The target is a deazaflavin-dependent oxidoreductase (nitroreductase family) from Gammaproteobacteria.

Target sequence: MADWQWVTRIHKAVFKATDGRLGGSLMGIPMVMMHTIGAKSGETRSIPVACYPHPEGLLVLASNNGGPKMPAWYYNMRAHPEFDIQFKREKRRVRAEQISEQERLQYWDAMSEINPRIVHYWHNAQAEHNRQIPVILLRTLEVLS

Starting binder sequence: NPPAEGESEEEYAWRLEEMKKAAELAEEVREIRAEKKLTDDSPEGRALADLLFYAEVTYIYLENWGNQ

In silico complex, binder last:
Amino acid sequence: MADWQWVTRIHKAVFKATDGRLGGSLMGIPMVMMHTIGAKSGETRSIPVACYPHPEGLLVLASNNGGPKMPAWYYNMRAHPEFDIQFKREKRRVRAEQISEQERLQYWDAMSEINPRIVHYWHNAQAEHNRQIPVILLRTLEVLS
Amino acid sequence: NPPAEGESEEEYAWRLEEMKKAAELAEEVREIRAEKKLTDDSPEGRALADLLFYAEVTYIYLENWGNQ
Repeated sequence: MADWQWVTRIHKAVFKATDGRLGGSLMGIPMVMMHTIGAKSGETRSIPVACYPHPEGLLVLASNNGGPKMPAWYYNMRAHPEFDIQFKREKRRVRAEQISEQERLQYWDAMSEINPRIVHYWHNAQAEHNRQIPVILLRTLEVLS
Repeated sequence: NPPAEGESEEEYAWRLEEMKKAAELAEEVREIRAEKKLTDDSPEGRALADLLFYAEVTYIYLENWGNQ
């Protein structure tokens, strides 16, 4: 399935550390915890989303799993585009920006290989709800720890 | 955790099974880390910490299906 370099390294180390008890089927969808700032409240609104590699940060989809509405965090990031995220043990300050359709197409095949479900989300959002899912670059401004 | 709006029975079953796997994985990682006393000072300890993050965050993601 997906063969991210970090997943492969973790898989081998986990298999070794657990004396082979774990690691045989740990391949999954990478996740990031976003600590967005509520558009109205100004309070931290933390939510995990699936994420995908990009040279300048991480890509995330405002998919709401293909549903009719944008996820709430999409509006939060629009109102407050700089916020903190956690990816594995790494905390980062990021600036969120929607990428162009041309750039989405550049990354789409790789993203679909990591998480095939996004193809269904894209189709359902468009076909059922006339909605194109925004693809968001979480551009790294600073690695905090 | 109820089915999300528009979620098929097959999708819901898959999601519940993945949540169970994620919870079990997180628990197993916690037990192994305690058993072996592995900390972030070693490559193995760092790998298990990353795996624990992944398992715990995946569980929350699946639990909040339809709200993301």

Nothing here is measured experimentally; all structures and binding effects are computational predictions.

## Variant 1: E11F and L25E

Both swaps are in the binder's first helix, where Glu11 has no stable contact and Leu25 rests against target Leu22. The variant is predicted to perform worse than the running best, which remains the starting design. No reliable pose emerges. A charge beside Leu22 may be unwelcome, but either swap could be responsible.

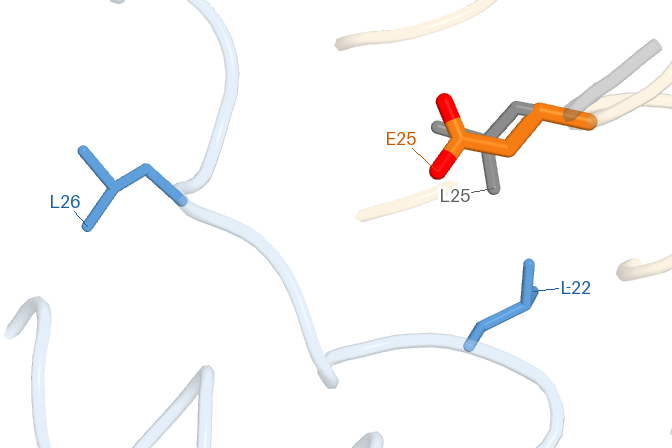
L25E beside target Leu22 and Leu26, with the old side chain gray, the new one orange and target residues blue. Here and below, any dashes link polar atoms that lie close in one sampled model; the text follows the consensus of the predictions, so the two can differ.

## Variant 2: A49V

Ala49, in the binder's second helix, touches target Arg89. The computed verdict on valine is neutral for binding, so the swap is not kept. Val49 touches the same arginine, while a few contacts change elsewhere. There seems to be room for a larger side chain but little reward.

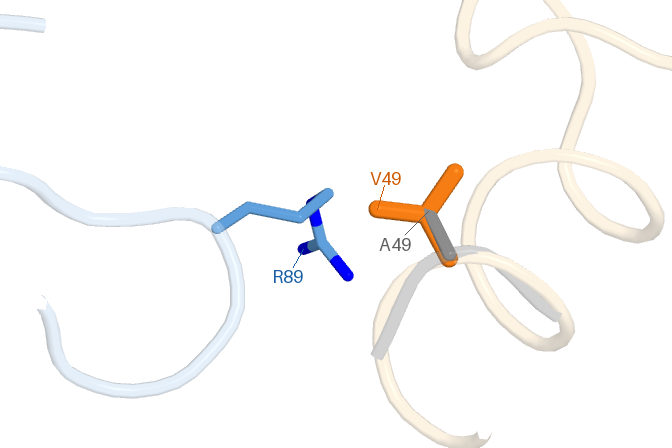
A49V near target Arg89, with the old binder laid onto the new pose.

## Variant 3: W14Q and W65L

The binder's Trp14, in the first helix, leans on target Arg117, and its Trp65, in the tail loop, lies against target Asn65 and Tyr121. No effect on affinity is expected, and neither swap is kept. Gln14 only grazes Arg117, and Leu65 has no lasting partner. The pose shifts, and new first-helix contacts with target Ala13, Ala17 and Ser25 may offset the losses.

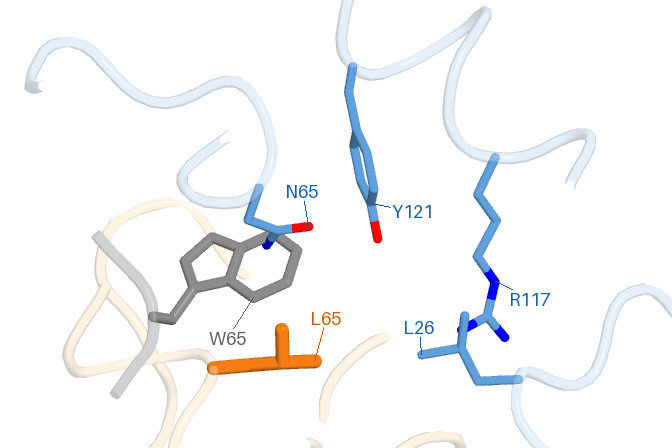
W65L with target Leu26, Asn65, Arg117 and Tyr121.

## Variant 4: Y61R

Tyr61, late in the binder's second helix, covers Met31, Pro48 and Val49 on the target's strands. Against the target, the Y61R variant is predicted to do worse than the running best. The model finds no dependable pose. This nonpolar patch probably suits a flat ring better than a flexible, charged side chain.

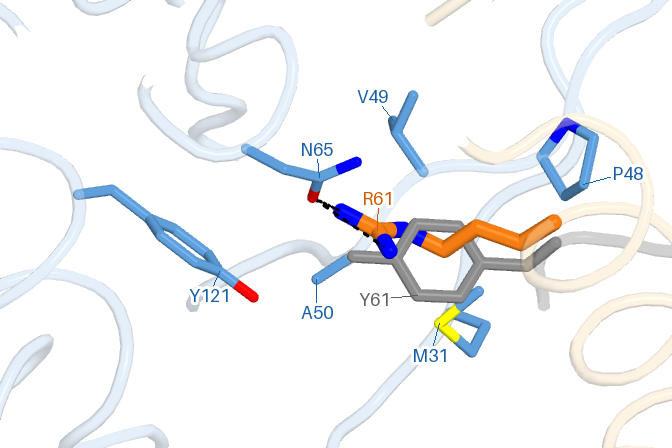
Y61R near target Met31, Pro48 and Val49.

## Variant 5: L25T and Q68H

Binder Leu25 contacts target Leu22. The binder's last residue, Gln68, touches target Ile47 and forms backbone hydrogen bonds with target Asn64 and Trp73. The pair is computed to be neutral for binding and is set aside. Thr25 just brushes target Leu22 and Leu26, so close packing here seems dispensable. His68 keeps the glutamine's contacts, plausibly because backbone bonds depend little on the side chain.

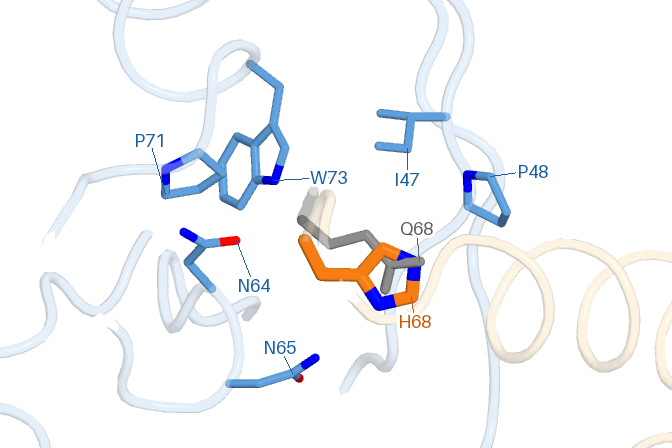
Q68H with target Ile47, Asn64 and Trp73.

## Variant 6: D50K

Asp50, in the binder's second helix, sits against target Lys88 and Arg89, forming a salt bridge with the arginine and a hydrogen bond to its backbone. The predicted effect of D50K on affinity is detrimental. No trustworthy pose is found. Reversing the charge beside this basic loop likely turns attraction into repulsion.

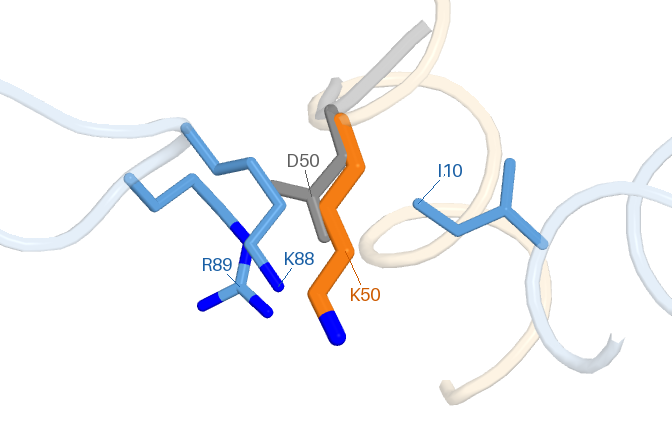
D50K near target Lys88 and Arg89, with the variant laid onto the earlier design's pose.

## Variant 7: Y61L and G66Y

Binder Tyr61 lies over target Met31, Pro48 and Val49, while Gly66 in the tail skims target Asn64 and Asn65. This variant is predicted to fall behind the running best. Its pose is uncertain. Leucine may cover the patch less well than a ring, or the tail may need glycine's flexibility; the swaps cannot be separated.

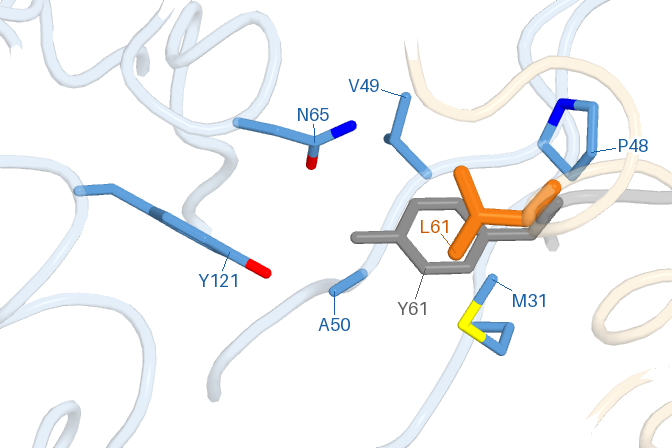
Y61L near target Met31, Pro48 and Val49.

## Variant 8: A47E

Ala47, early in the binder's second helix, touches target Ala13. The swap is computed to stabilize binding, and A47E enters the running best. Glu47 itself finds no steady partner, but the pose shifts. Binder Leu25 and Glu28 leave target Leu22, binder Trp14 reaches target Leu26, and binder Glu18 hydrogen-bonds to target Ser25 and the Leu26 backbone. The benefit seems indirect: glutamate may disfavor the old seating.

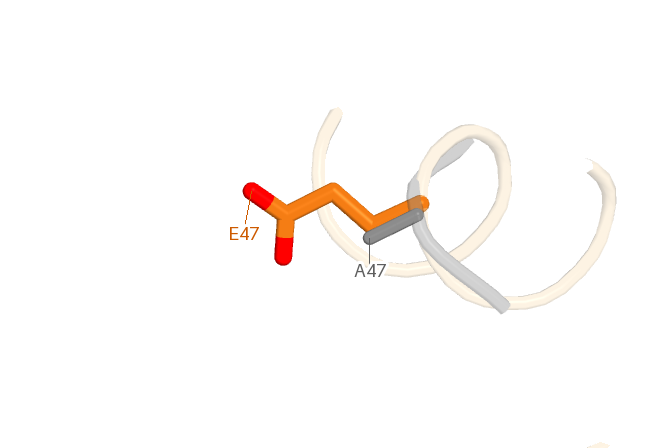
A47E, with the old binder laid onto the new pose and no target residue close enough to draw.

## Variant 9: Y54D

Tyr54, midway along the binder's second helix, rests on target Met27 and Gly28 and hydrogen-bonds to the backbone of their loop. The predicted effect on affinity is beneficial, so Y54D is carried forward. Asp54 forms a salt bridge with target Lys88, and binder Ala55 and Val57 pick up target Met27 and Met33, respectively. Charge pairing, perhaps helped by the smaller side chain, appears to outweigh the tyrosine's contacts.

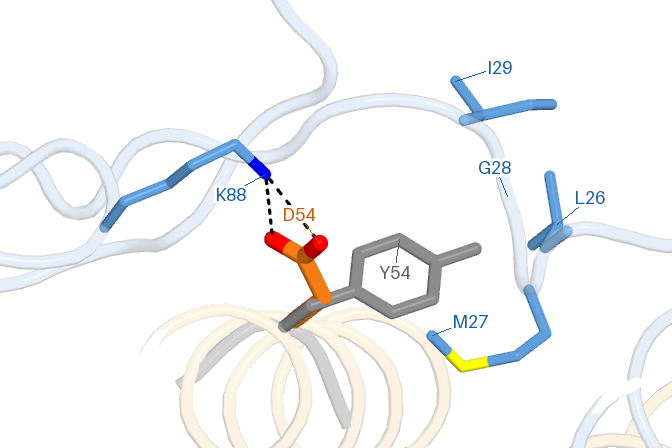
Y54D with target Met27, Gly28 and Lys88.

## Variant 10: V57A

Val57, in the binder's second helix, presses on target Met31, Met33 and Pro48. Against the target, V57A is predicted to outperform the running best, and it is kept. Ala57 touches only Met31, but binder Phe53 now reaches target Met33 and binder Thr58 reaches Met31, though the tail loses some contacts. A smaller side chain may let the helix settle better against the strands.

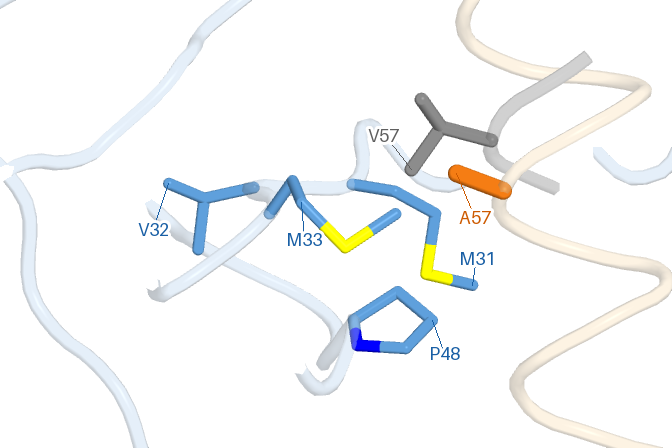
V57A with target Met31, Met33 and Pro48.

## Variant 11: Q68I

Binder Gln68 now only skims the target around Ile47, Asn64 and Trp73. The computed verdict on isoleucine is neutral for binding, so glutamine stays. Ile68 nestles against Ile47 and makes backbone hydrogen bonds with the other two, while binder Trp65 loses its bond to target Asn65. The tail seems to trade contacts without net gain.

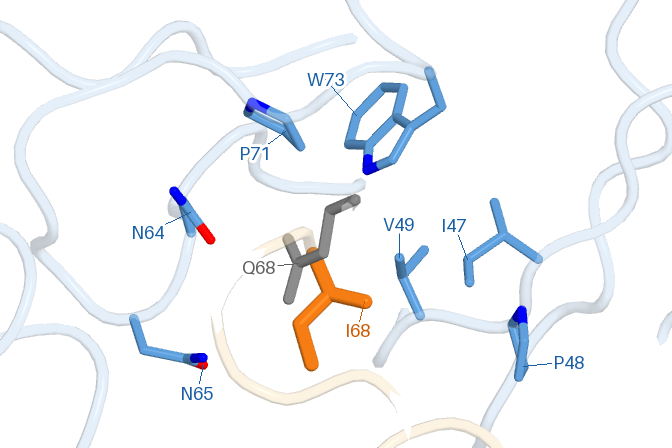
Q68I with target Ile47, Asn64 and Trp73.

## Variant 12: F53N

Phe53, in the binder's second helix, sits among target Met33, Gln86, Phe87 and Lys88. The predicted effect of F53N on affinity is strongly detrimental. Asn53 holds no stable contact, and the salt bridge from binder Asp54 to Lys88 disappears too. The ring probably both fills this site and positions its neighbors.

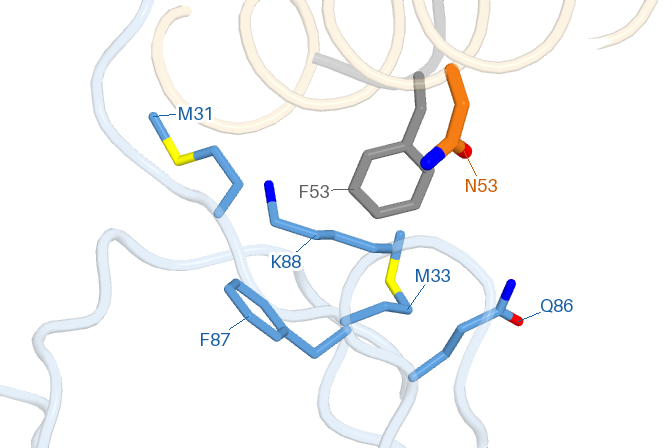
F53N with target Met33, Gln86, Phe87 and Lys88.

## Variant 13: E18D

In the running best, Glu18 of the binder's first helix only grazes target Met27. The E18D variant is predicted to perform on par with that design and is not adopted. Asp18 hydrogen-bonds to target Ser25 and the Leu26 backbone. Glutamate made those bonds in variant 8, so either acid appears able to serve.

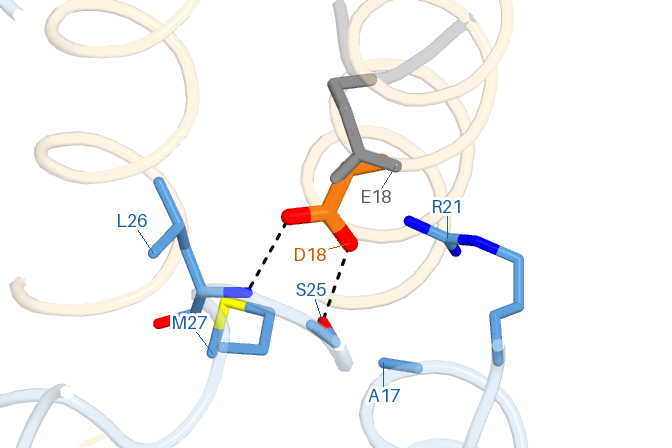
E18D with target Ser25, Leu26 and Met27.

## Variant 14: I60W

Ile60, in the binder's second helix, contacts target Pro48. Tryptophan is computed to destabilize binding. It keeps Pro48 and adds target Met33 and Ser46, while binder Asn64 loses target Ile47. The contacts do not clearly explain the result, though the bulky ring may prop the helix away.

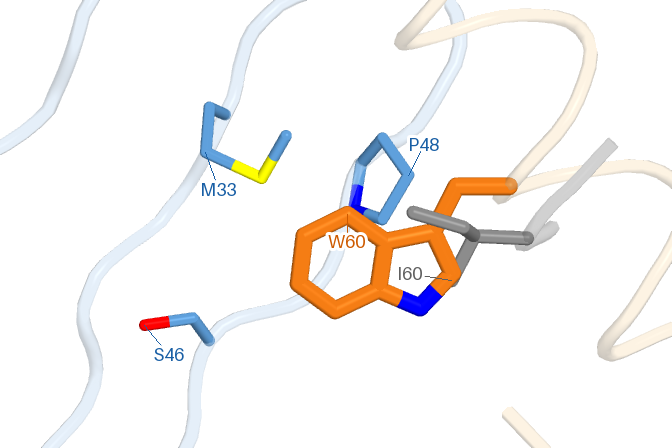
I60W with target Met33, Ser46 and Pro48.

## Variant 15: F53I and Y61D

Binder Phe53 occupies the site between target Met33 and Lys88. Binder Tyr61 covers target Met31, Pro48 and Val49 and hydrogen-bonds to target Asn65. The expected effect on affinity is severely detrimental, and no credible pose remains. Removing both rings while placing a charge over a nonpolar patch is a plausible cause, but each swap's share is unknown.

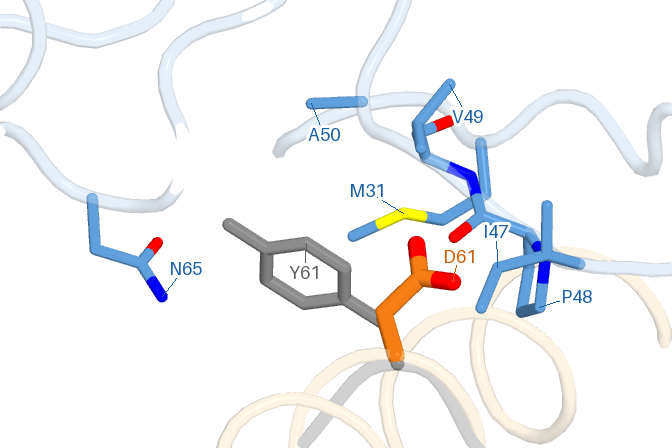
Y61D near target Met31, Pro48 and Asn65, with the variant laid onto the earlier design's pose.

## Variant 16: F53S

This swap again replaces binder Phe53, the ring against target Met33, Gln86, Phe87 and Lys88. The variant is predicted to perform far worse than the running best. Ser53 makes only glancing contact with Lys88. As with asparagine, a small polar side chain probably leaves the site unfilled.

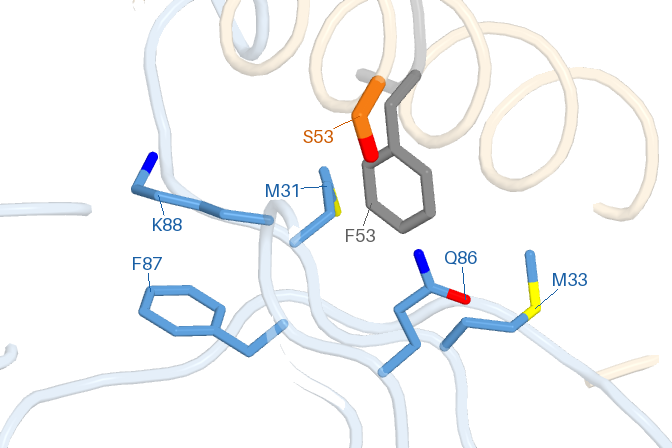
F53S with target Met33, Gln86, Phe87 and Lys88.

## Variant 17: E28I and A55L

Neither Glu28, in the binder's first helix, nor Ala55, in its second, has a steady target contact at this point. Together the swaps are computed to stabilize binding, and both join the running best. Ile28 lies against target Arg9, and Leu55 lightly brushes target Met27. Binder Lys21 also gains Met27, and binder Asp54 gains target Pro30. Added nonpolar surface may help, though neither swap can be credited alone.

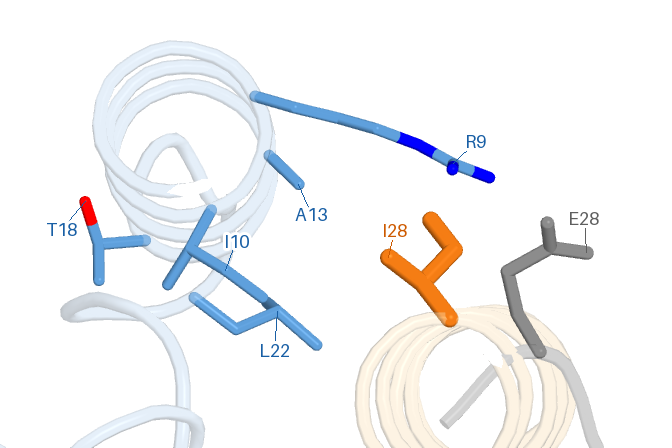
E28I with target Arg9, Ile10 and Ala13.

## Variant 18: K36E and A57V

Binder Lys36, in the first helix, rests on target Trp6, and binder Ala57 touches target Met31. The predicted effect on affinity is detrimental, so both swaps are dropped. Glu36 keeps Trp6 but brings negative charge close to target Asp3. Val57 regains target Met33 and Pro48, while binder Phe53 loses Met33. Repulsion and crowding could both contribute, and crowding would fit variant 10.

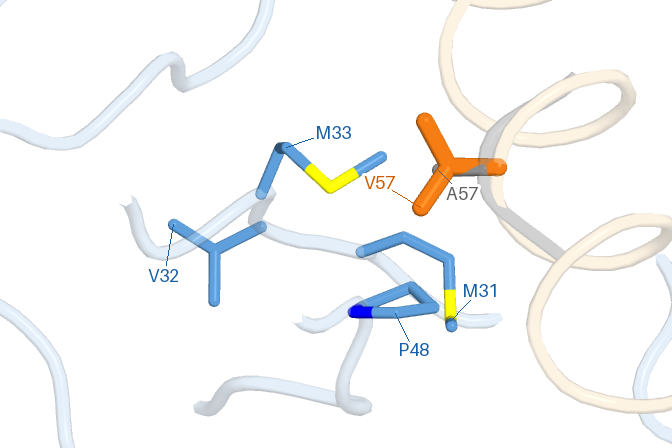
A57V with target Met31, Met33 and Pro48.

## The resulting design

The best design overall is variant 17, carrying E28I, A47E, Y54D, A55L and V57A. It is predicted to bind far better than the starting design, with a confidently modelled interface.

Final binder sequence: NPPAEGESEEEYAWRLEEMKKAAELAEIVREIRAEKKLTDDSPEGRELADLLFDLEATYIYLENWGNQ

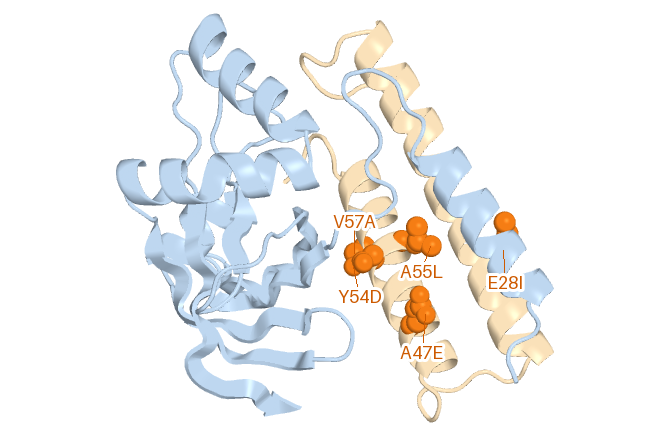
The final complex, with the target pale blue, the binder pale orange and side chains that differ from the start as orange spheres.

## What this target wants from a binder

The predictions favor a second helix anchored on the target's strands by aromatic rings. Binder Phe53 belongs against target Met33, Gln86, Phe87 and Lys88, and binder Tyr61 over target Leu26, Met31 and Pro48. Between them, binder position 57 does better with alanine than valine, and position 60 with isoleucine than tryptophan. Acids are favored at binder positions 50 and 54, pairing with target Arg89 and Lys88, respectively.

Glutamate at binder position 47 is favored too, apparently through the pose it promotes. In the final model, the first helix places Trp14 on target Leu22, Leu26 and Arg117, an acid at position 18 by target Ser25, and Leu25 and Ile32 along the target's N-terminal helix. Nonpolar residues at binder positions 28 and 55 are supported only as a pair, while positions 49 and 68 tolerate the swaps tried.

The predictions argue against small polar residues at binder position 53, losing the ring at 61, positive charge at 50 and possibly an acid at 36. They also caution against bulk for its own sake, since a side chain that touches more of the target can still make a poorer design.